The target is PTS sugar transporter subunit IIB, from the Terrabacteria group.

Target sequence: MMNIVLACQYGASTDLLAVKMQEAAKRLQLDAVINAYSFTRLEQVVDAADLVLLGPQIRFKKKTLQEQFKDRNVEIMVVNTVDYGMLNGEKVLLDAIAEIQKKENRNSH

Starting nanobody, numbered sequentially along the chain: QVQLVESGGGLVQVGGSLRLSCVVSGSNSPLFFVGWYRQAPGKRREMVADIRYDDTANYAGSVKGRFTISRDNAKKTSYLQMNNVKPEDTGVYYCRLFRTRSYWGQGTQVTVSS

A model of the two together, with the target as the first chain:
């Protein structure tokens, strides 16, 4: 079970993106769960996450969050602004999986 | 249940060519992330080539320009075209499918002879 956390500051559009990603996971038969949270809740959920996706509106927090969670074996990436605005859940999901694959490759030394 | 079966291995002369196939069964999804790895006796399994959902391909430096990875999602099959083979290309070649975890085939032997 791949656990993807989608972090936002505000708003229904991030929840809707998570729904679109979950619909894509079901359609593509990918064993992934996507949940959206305020970024202020990340400490409570990050240890169960394989990847944290930041909404574009909080892109400026990436470096701070990477430092905060550097010992937590979690990757952090920012959702592409166009994909976010278009609610392209499938592409966001596949790019997230590509990032997790890259992490798995680094750890298999 | 997802299963990967490699084929097309065998004996090939130095400078020759060989085409490996990997057929995926037990899934209706496209092969979004597929790769080929190889292992020589006494060595670690190493990446040879992989291809992403957007057709971006990556190659190990030792095979770049000689090997080509491809996939046919209609046939759920990945191919590794091996051209201008060298003795160091000898090994067992494994297909890898990444979804949310890795799936591996049983491997196919490639032996390059002089």
């Amino acid at each position: 079970m791949m656990n993807i956390v989608l972090a936002c500051q505000y708003g229904a559009s991030t929840d809707l993106l998570a729904v679109k990603m979950q619909e894509a996971a079901k359609r593509l038969q990918l064993d992934a769960v996507i949940n959206a949270y305020s970024f202020t809740r990340l400490e409570q959920v990050v240890d169960a996450a394989d990847l944290v996706l930041l909404g574009p509106q909080i892109r400026f927090k990436k470096k701070t969050l990477q430092e905060q969670f550097k010992d937590r074996n979690v990757e952090i990436m920012v959702v592409n602004t166009v994909d976010y605005g278009m609610l392209n859940g499938e592409k966001v999901l596949l790019d997230a999986i590509a990032e997790i694959q890259k992490k798995e490759n680094r750890n298999s030394h | 249940q997802v299963q990967l079966v490699e084929s097309g291995g065998g004996l090939v002369q130095v400078g020759g060519s060989l085409r490996l196939s990997c057929v995926v069964s037990g899934s209706n999804s496209p092969l979004f992330f597929v790769g080929w790895y190889r292992q020589a006796p006494g060595k670690r399994r190493e990446m040879v080539a992989d291809i992403r959902y957007d057709d971006t391909a990556n190659y190990a430096g030792s095979v770049k320009g000689r090997f080509t990875i491809s996939r046919d999602n209609a046939k759920k099959t990945s191919y590794l075209q091996m051209n201008n083979v060298k003795p160091e290309d000898t090994g067992v070649y494994y297909c890898r499918l990444f979804r949310t975890r890795s799936y591996w085939g049983q491997g196919t032997q490639v032996t390059v002879s002089s």

Every structure and binding effect here is computed, and none is measured.

## Trial 1: Position 53

We swap the binder's tyrosine 53 to phenylalanine, and the mutant should bind far less avidly than the template, our best design so far. In CDR2, Tyr53 rests against the target's Leu94 and hydrogen-bonds to its Asp95. Phenylalanine keeps the ring without the hydroxyl, and no reliable complex emerges, suggesting that the hydrogen bond matters.

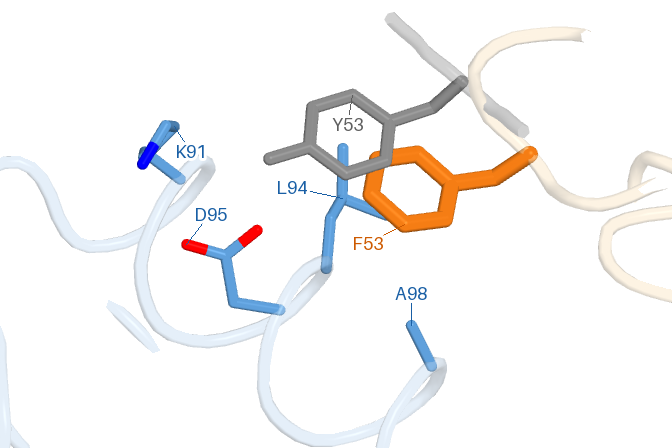
Tyrosine 53 to phenylalanine, with the old side chain gray, the new one orange and target residues, including Leu94 and Asp95, blue. Here and below, any dashes link polar atoms that lie close in one sampled model; a bond that most other predictions lack is treated as absent in the text.

## Trial 2: Position 96

Arginine 96 to serine leaves a far weaker predicted binder. This CDR3 arginine forms a salt bridge with the target's Glu104 and a hydrogen bond with its Asn105. Serine has neither the charge nor the reach, which may be why its placement on the target becomes uncertain.

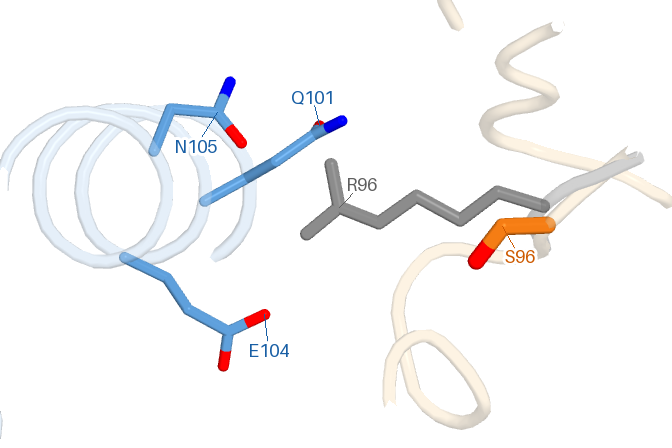
Arginine 96 to serine, overlaid on the template's pose near target Glu104 and Asn105.

## Trial 3: Positions 32 and 33

As a result of phenylalanine 32 to tyrosine and phenylalanine 33 to leucine, much predicted affinity is lost. These CDR1 rings cover a largely hydrophobic target patch: Phe32 meets Leu28 and Leu94, while Phe33 meets Leu94, Ile97, Ala98 and Gln101. Added polarity or reduced bulk could spoil that fit, but without a dependable model we cannot say which.

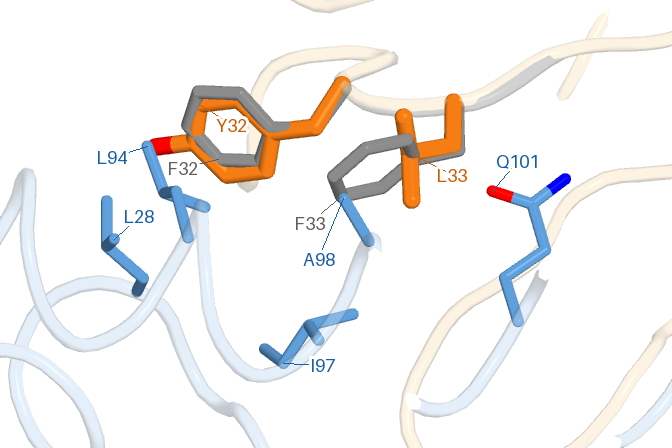
Phenylalanine 32 to tyrosine and phenylalanine 33 to leucine, overlaid on the template's pose near target Leu28, Leu94 and Ile97.

## Trial 4: Positions 30 and 98

With proline 30 to tyrosine and phenylalanine 98 to asparagine, the binder is expected to hold far less firmly. Its Pro30 has no lasting contact, but Phe98, in CDR3, lies against the target's helix at Ile97, Ile100, Gln101 and Glu104. The variant finds no clear position. Losing that ring is a plausible cause, though replacing proline could also reshape CDR1.

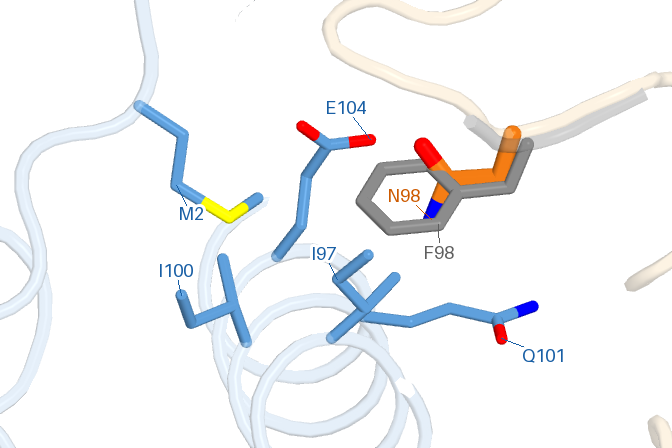
Phenylalanine 98 to asparagine, overlaid on the template's pose near target Ile97 and Ile100.

## Trial 5: Positions 98 and 99

The mutant combining phenylalanine 98 to tryptophan with arginine 99 to serine should bind far less avidly. The template's Arg99 leans on the target's Leu30 and hydrogen-bonds to the backbone of its Leu28 and Gln29. Serine may be too short, or tryptophan too bulky against the helix; the uncertain model settles neither point.

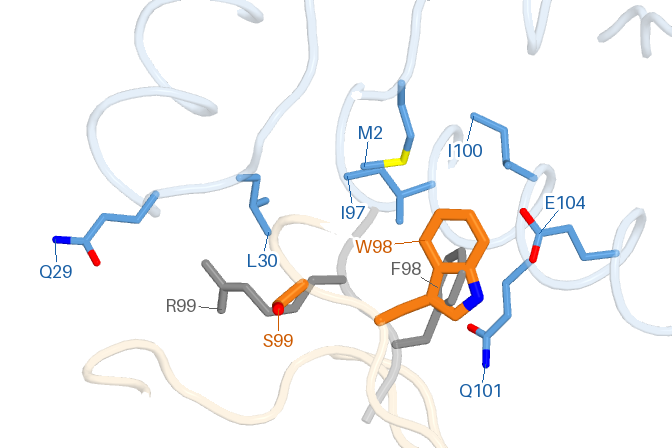
Phenylalanine 98 to tryptophan and arginine 99 to serine, beside target Leu30, Ile97 and Ile100.

## Trial 6: Positions 32 and 96

Phenylalanine 32 to serine, together with arginine 96 to phenylalanine, leaves a far weaker predicted binder. One swap removes the ring covering the target's Leu28 and Leu94, and the other removes the charge paired with its Glu104. No convincing complex forms, and both losses may contribute.

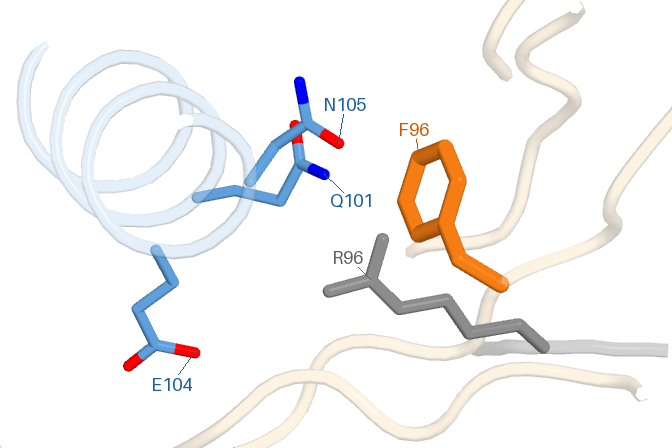
Arginine 96 to phenylalanine, beside target Glu104 and Asn105.

## Trial 7: Position 100

As a result of threonine 100 to isoleucine, predicted affinity falls sharply. This CDR3 threonine nestles against the target's Met2, Leu30 and Asp31. The new model is too uncertain to show why, but a larger side chain with no hydroxyl may fit this partly polar spot poorly.

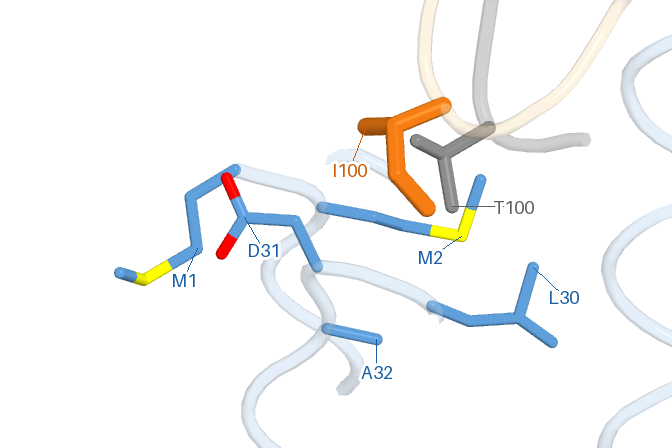
Threonine 100 to isoleucine, beside target Met2, Leu30 and Asp31.

## Trial 8: Position 53

With tyrosine 53 to lysine, the binder should hold far less firmly. Lysine could in principle pair with the target's Asp95, yet no trustworthy arrangement appears. A flexible, charged chain probably cannot replace a ring that both covers the target's Leu94 and positions a hydroxyl.

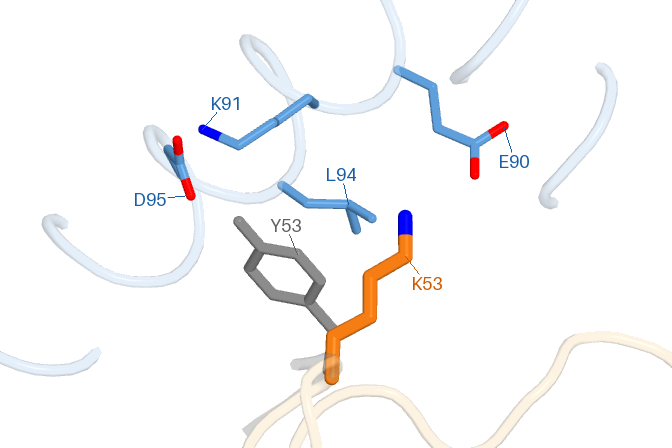
Tyrosine 53 to lysine, overlaid on the template's pose near target Lys91, Leu94 and Asp95.

## Trial 9: Position 96

The arginine 96 to phenylalanine mutant, now tested alone, should bind less avidly than the template. Phenylalanine cannot recreate the bonds to the target's Glu104 and Asn105, and the binding geometry is unresolved. The setback is smaller than in trial 6, suggesting that serine at binder position 32 adds its own cost.

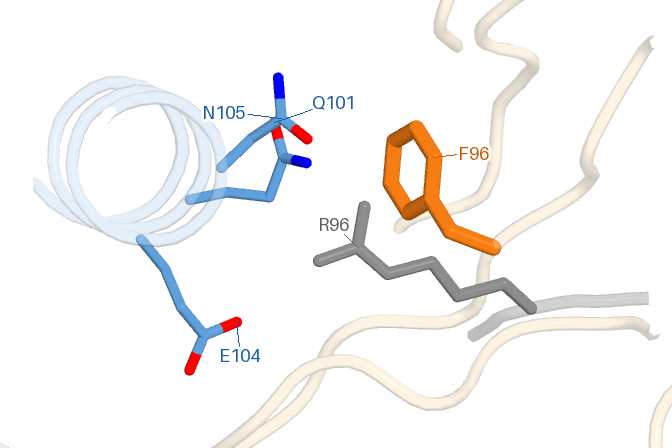
Arginine 96 to phenylalanine, beside target Gln101, Glu104 and Asn105.

## Trial 10: Positions 33 and 98

Phenylalanine 33 to glutamine, with phenylalanine 98 to aspartate, leaves a far weaker predicted binder. Both rings cover the target's Ile97 and Gln101, and both become polar. Aspartate would also bring negative charge near the target's Glu104. The variant cannot be placed reliably, and we cannot apportion the loss.

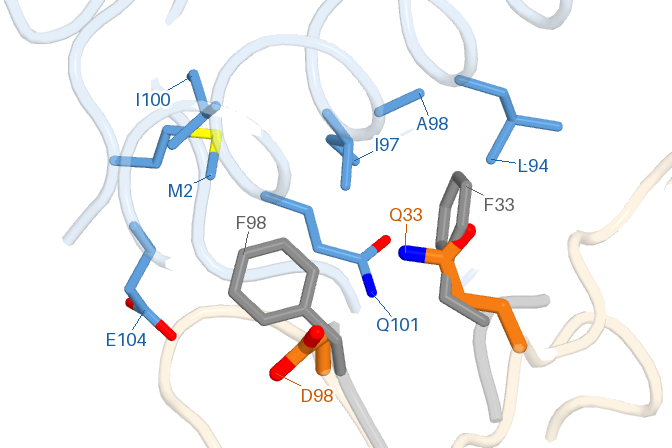
Phenylalanine 33 to glutamine and phenylalanine 98 to aspartate, overlaid on the template's pose near target Ile97, Gln101 and Glu104.

## Trial 11: Positions 28 and 53

As a result of asparagine 28 to aspartate and tyrosine 53 to threonine, much predicted affinity is lost. The binder's Asn28, in CDR1, only grazes the target's Gln29. Threonine retains a hydroxyl but is probably too short to reach the target's Asp95. Earlier trials make this the likelier cause, though the model is inconclusive.

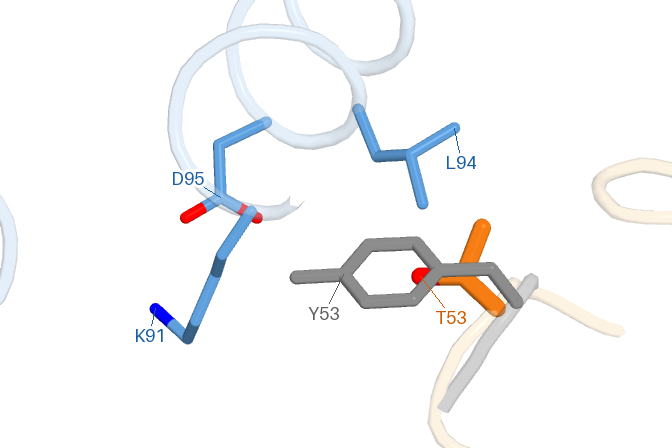
Tyrosine 53 to threonine, overlaid on the template's pose near target Leu94 and Asp95.

## Trial 12: Position 58

With asparagine 58 to glutamate, the binder is predicted to hold more firmly. Neither residue at this CDR2 position keeps any contact with the target, so the contacts do not explain the gain. This variant becomes the template.

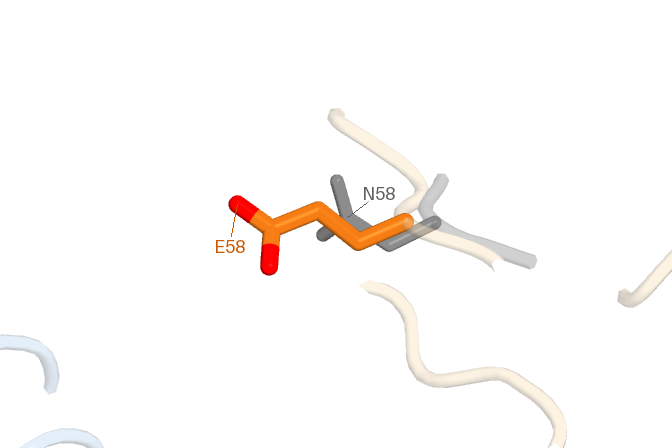
Asparagine 58 to glutamate, with no target residue close enough to draw.

## Trial 13: Positions 53 and 102

The mutant pairing tyrosine 53 to phenylalanine with serine 102 to asparagine should bind far less avidly than the new template. Both swaps remove a bonding hydroxyl: Tyr53's to the target's Asp95, and that of Ser102, in CDR3, to its Glu104. No clear complex results. The first swap was costly alone, so we learn little about the second.

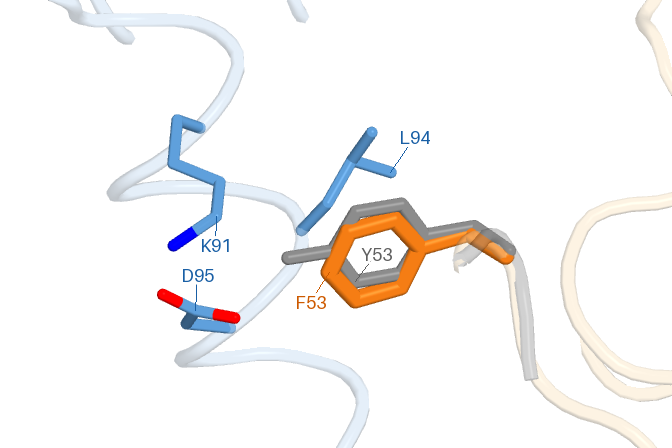
Tyrosine 53 to phenylalanine, beside target Leu94 and Asp95.

## Trial 14: Position 32

Phenylalanine 32 to tyrosine, by itself, leaves a weaker predicted binder. The ring still meets the target's Leu28 but loses its Leu94. The extra hydroxyl seems ill suited to these leucines, which offer it no side-chain partner.

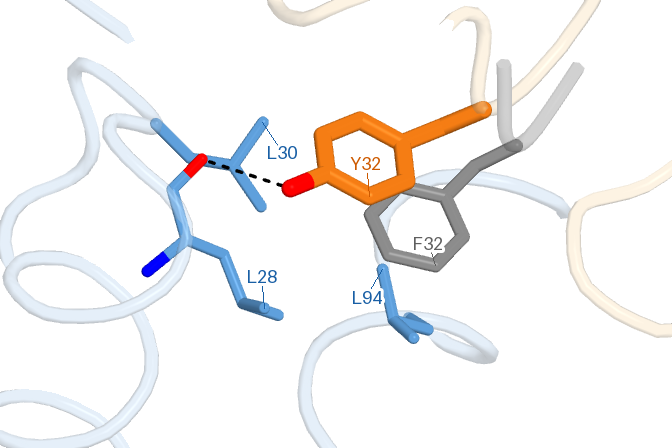
Phenylalanine 32 to tyrosine, beside target Leu28, Leu30 and Leu94.

## Trial 15: Positions 32 and 53

As a result of phenylalanine 32 to tryptophan and tyrosine 53 to glutamine, predicted affinity drops steeply. Both original rings touch the target's Leu94. Tryptophan may crowd that spot, while glutamine offers hydrogen bonding without a ring. The complex is too uncertain to separate the two effects.

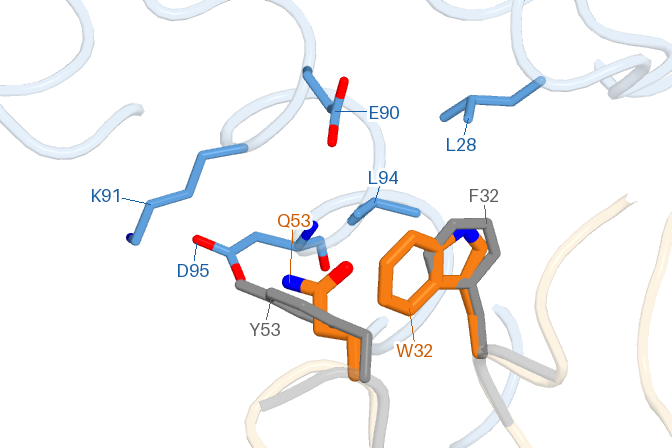
Phenylalanine 32 to tryptophan and tyrosine 53 to glutamine, overlaid on the template's pose near target Leu28, Leu94 and Asp95.

## Trial 16: Positions 100 and 102

With threonine 100 to asparagine and serine 102 to glutamate, the binder should hold less firmly. Asn100 keeps the target's Met2 and Asp31 but loses its Leu30. Glu102 merely brushes the target's Glu104 and Asn105, with no hydrogen bond.

The binder's Arg96 gains a hydrogen bond to target Gln101 but loses its salt bridge. Its Ser29 also loses a bond to the backbone of target Leu28, and its Arg99 slips off target Leu30. Repulsion between the glutamates could contribute, though neither swap is tested alone.

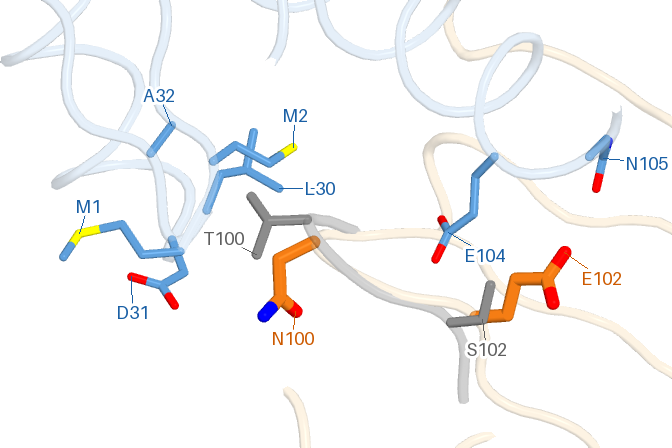
Threonine 100 to asparagine and serine 102 to glutamate, beside target Met2, Asp31 and Glu104.

## Trial 17: Position 28

The asparagine 28 to glycine mutant should bind about as well as the template. Asn28 has no persistent contact here, while glycine skims the target's Gln29 and the binder's Ser29 settles against target Leu28. The side chain appears dispensable, but the template stays unchanged.

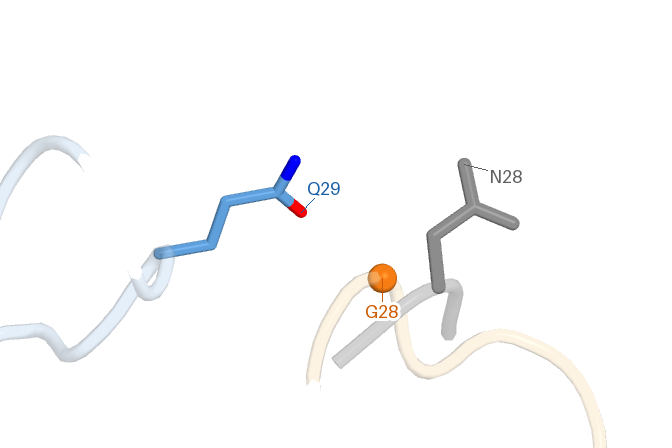
Asparagine 28 to glycine, beside target Gln29.

## Trial 18: Positions 28 and 99

Asparagine 28 to glycine, now with arginine 99 to leucine, leaves a stronger predicted binder. Leu99 gives up arginine's backbone hydrogen bonds but still rests on the target's Leu30, a natural hydrophobic partner. The binder's Phe32 now reaches that leucine too, and its Ser29 gains a bond to the backbone of target Gln29, which Gly28 lightly touches.

Glycine alone changed little, so leucine probably drives the gain, at least in glycine's company. Both swaps enter the template.

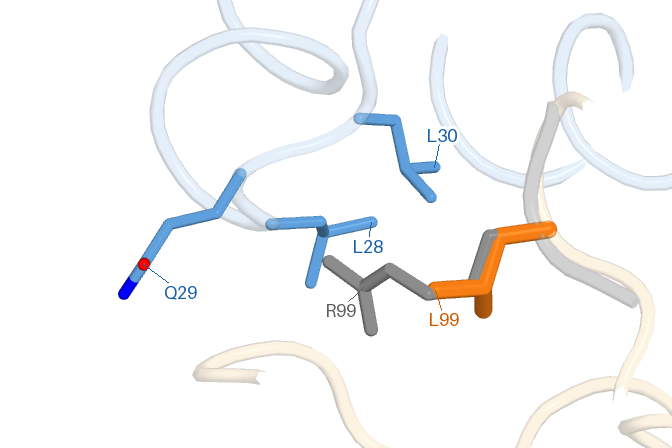
Arginine 99 to leucine, beside target Leu28, Gln29 and Leu30.

## Trial 19: Positions 32 and 57

As a result of phenylalanine 32 to leucine and alanine 57 to leucine, much predicted affinity is gained. Leu32 keeps the target's Leu30 and Leu94 but releases its Leu28, which the binder's Pro30 now covers. Gly28 gains a backbone hydrogen bond to target Gln29, while Phe33 loses target Leu94.

A smaller hydrophobic side chain may let CDR1 settle more snugly. Position 57, in CDR2, has no sustained contact before or after, but we cannot exclude an indirect contribution. Both swaps are kept.

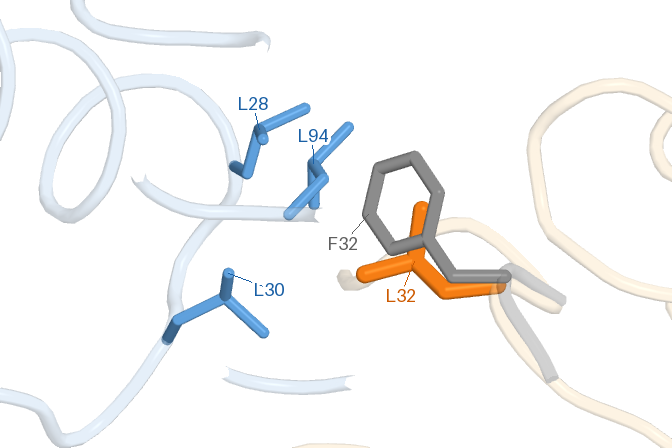
Phenylalanine 32 to leucine, beside target Leu28, Leu30 and Leu94.

## What the predictions favor

The best design carries Gly28, Leu32, Leu57, Glu58 and Leu99, and is predicted to bind far more strongly than the start, with a confidently modelled interface.

Final sequence: QVQLVESGGGLVQVGGSLRLSCVVSGSGSPLLFVGWYRQAPGKRREMVADIRYDDTLEYAGSVKGRFTISRDNAKKTSYLQMNNVKPEDTGVYYCRLFLTRSYWGQGTQVTVSS

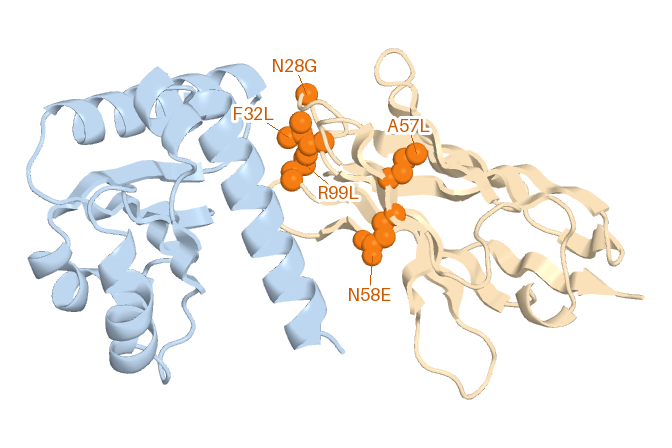
The final complex, with the target pale blue, the binder pale orange and the changed side chains as orange spheres.

The predictions favor a hydrophobic center with polar anchors. On the binder, keep Phe33 and Phe98 over the target's Ile97 and Gln101, although these rings were only replaced in paired swaps. Keep Tyr53 for target Leu94 and Asp95, beside Arg52's salt bridge to that aspartate. Keep Arg96 and Ser102 facing target Glu104, and a compact Thr100 against target Met2, Leu30 and Asp31.

Around the target's Leu30, the models favor leucines at binder positions 32 and 99, with CDR1 hydrogen-bonding to the target's loop. The binder's Leu57 and Glu58 accompany gains without an explanation in the contacts.

The same predictions argue against removing Tyr53's hydroxyl or Arg96's charge, adding polarity at position 32, or putting isoleucine at position 100. More tentatively, avoid polar replacements for the two central rings and acidic side chains near the target's Glu104.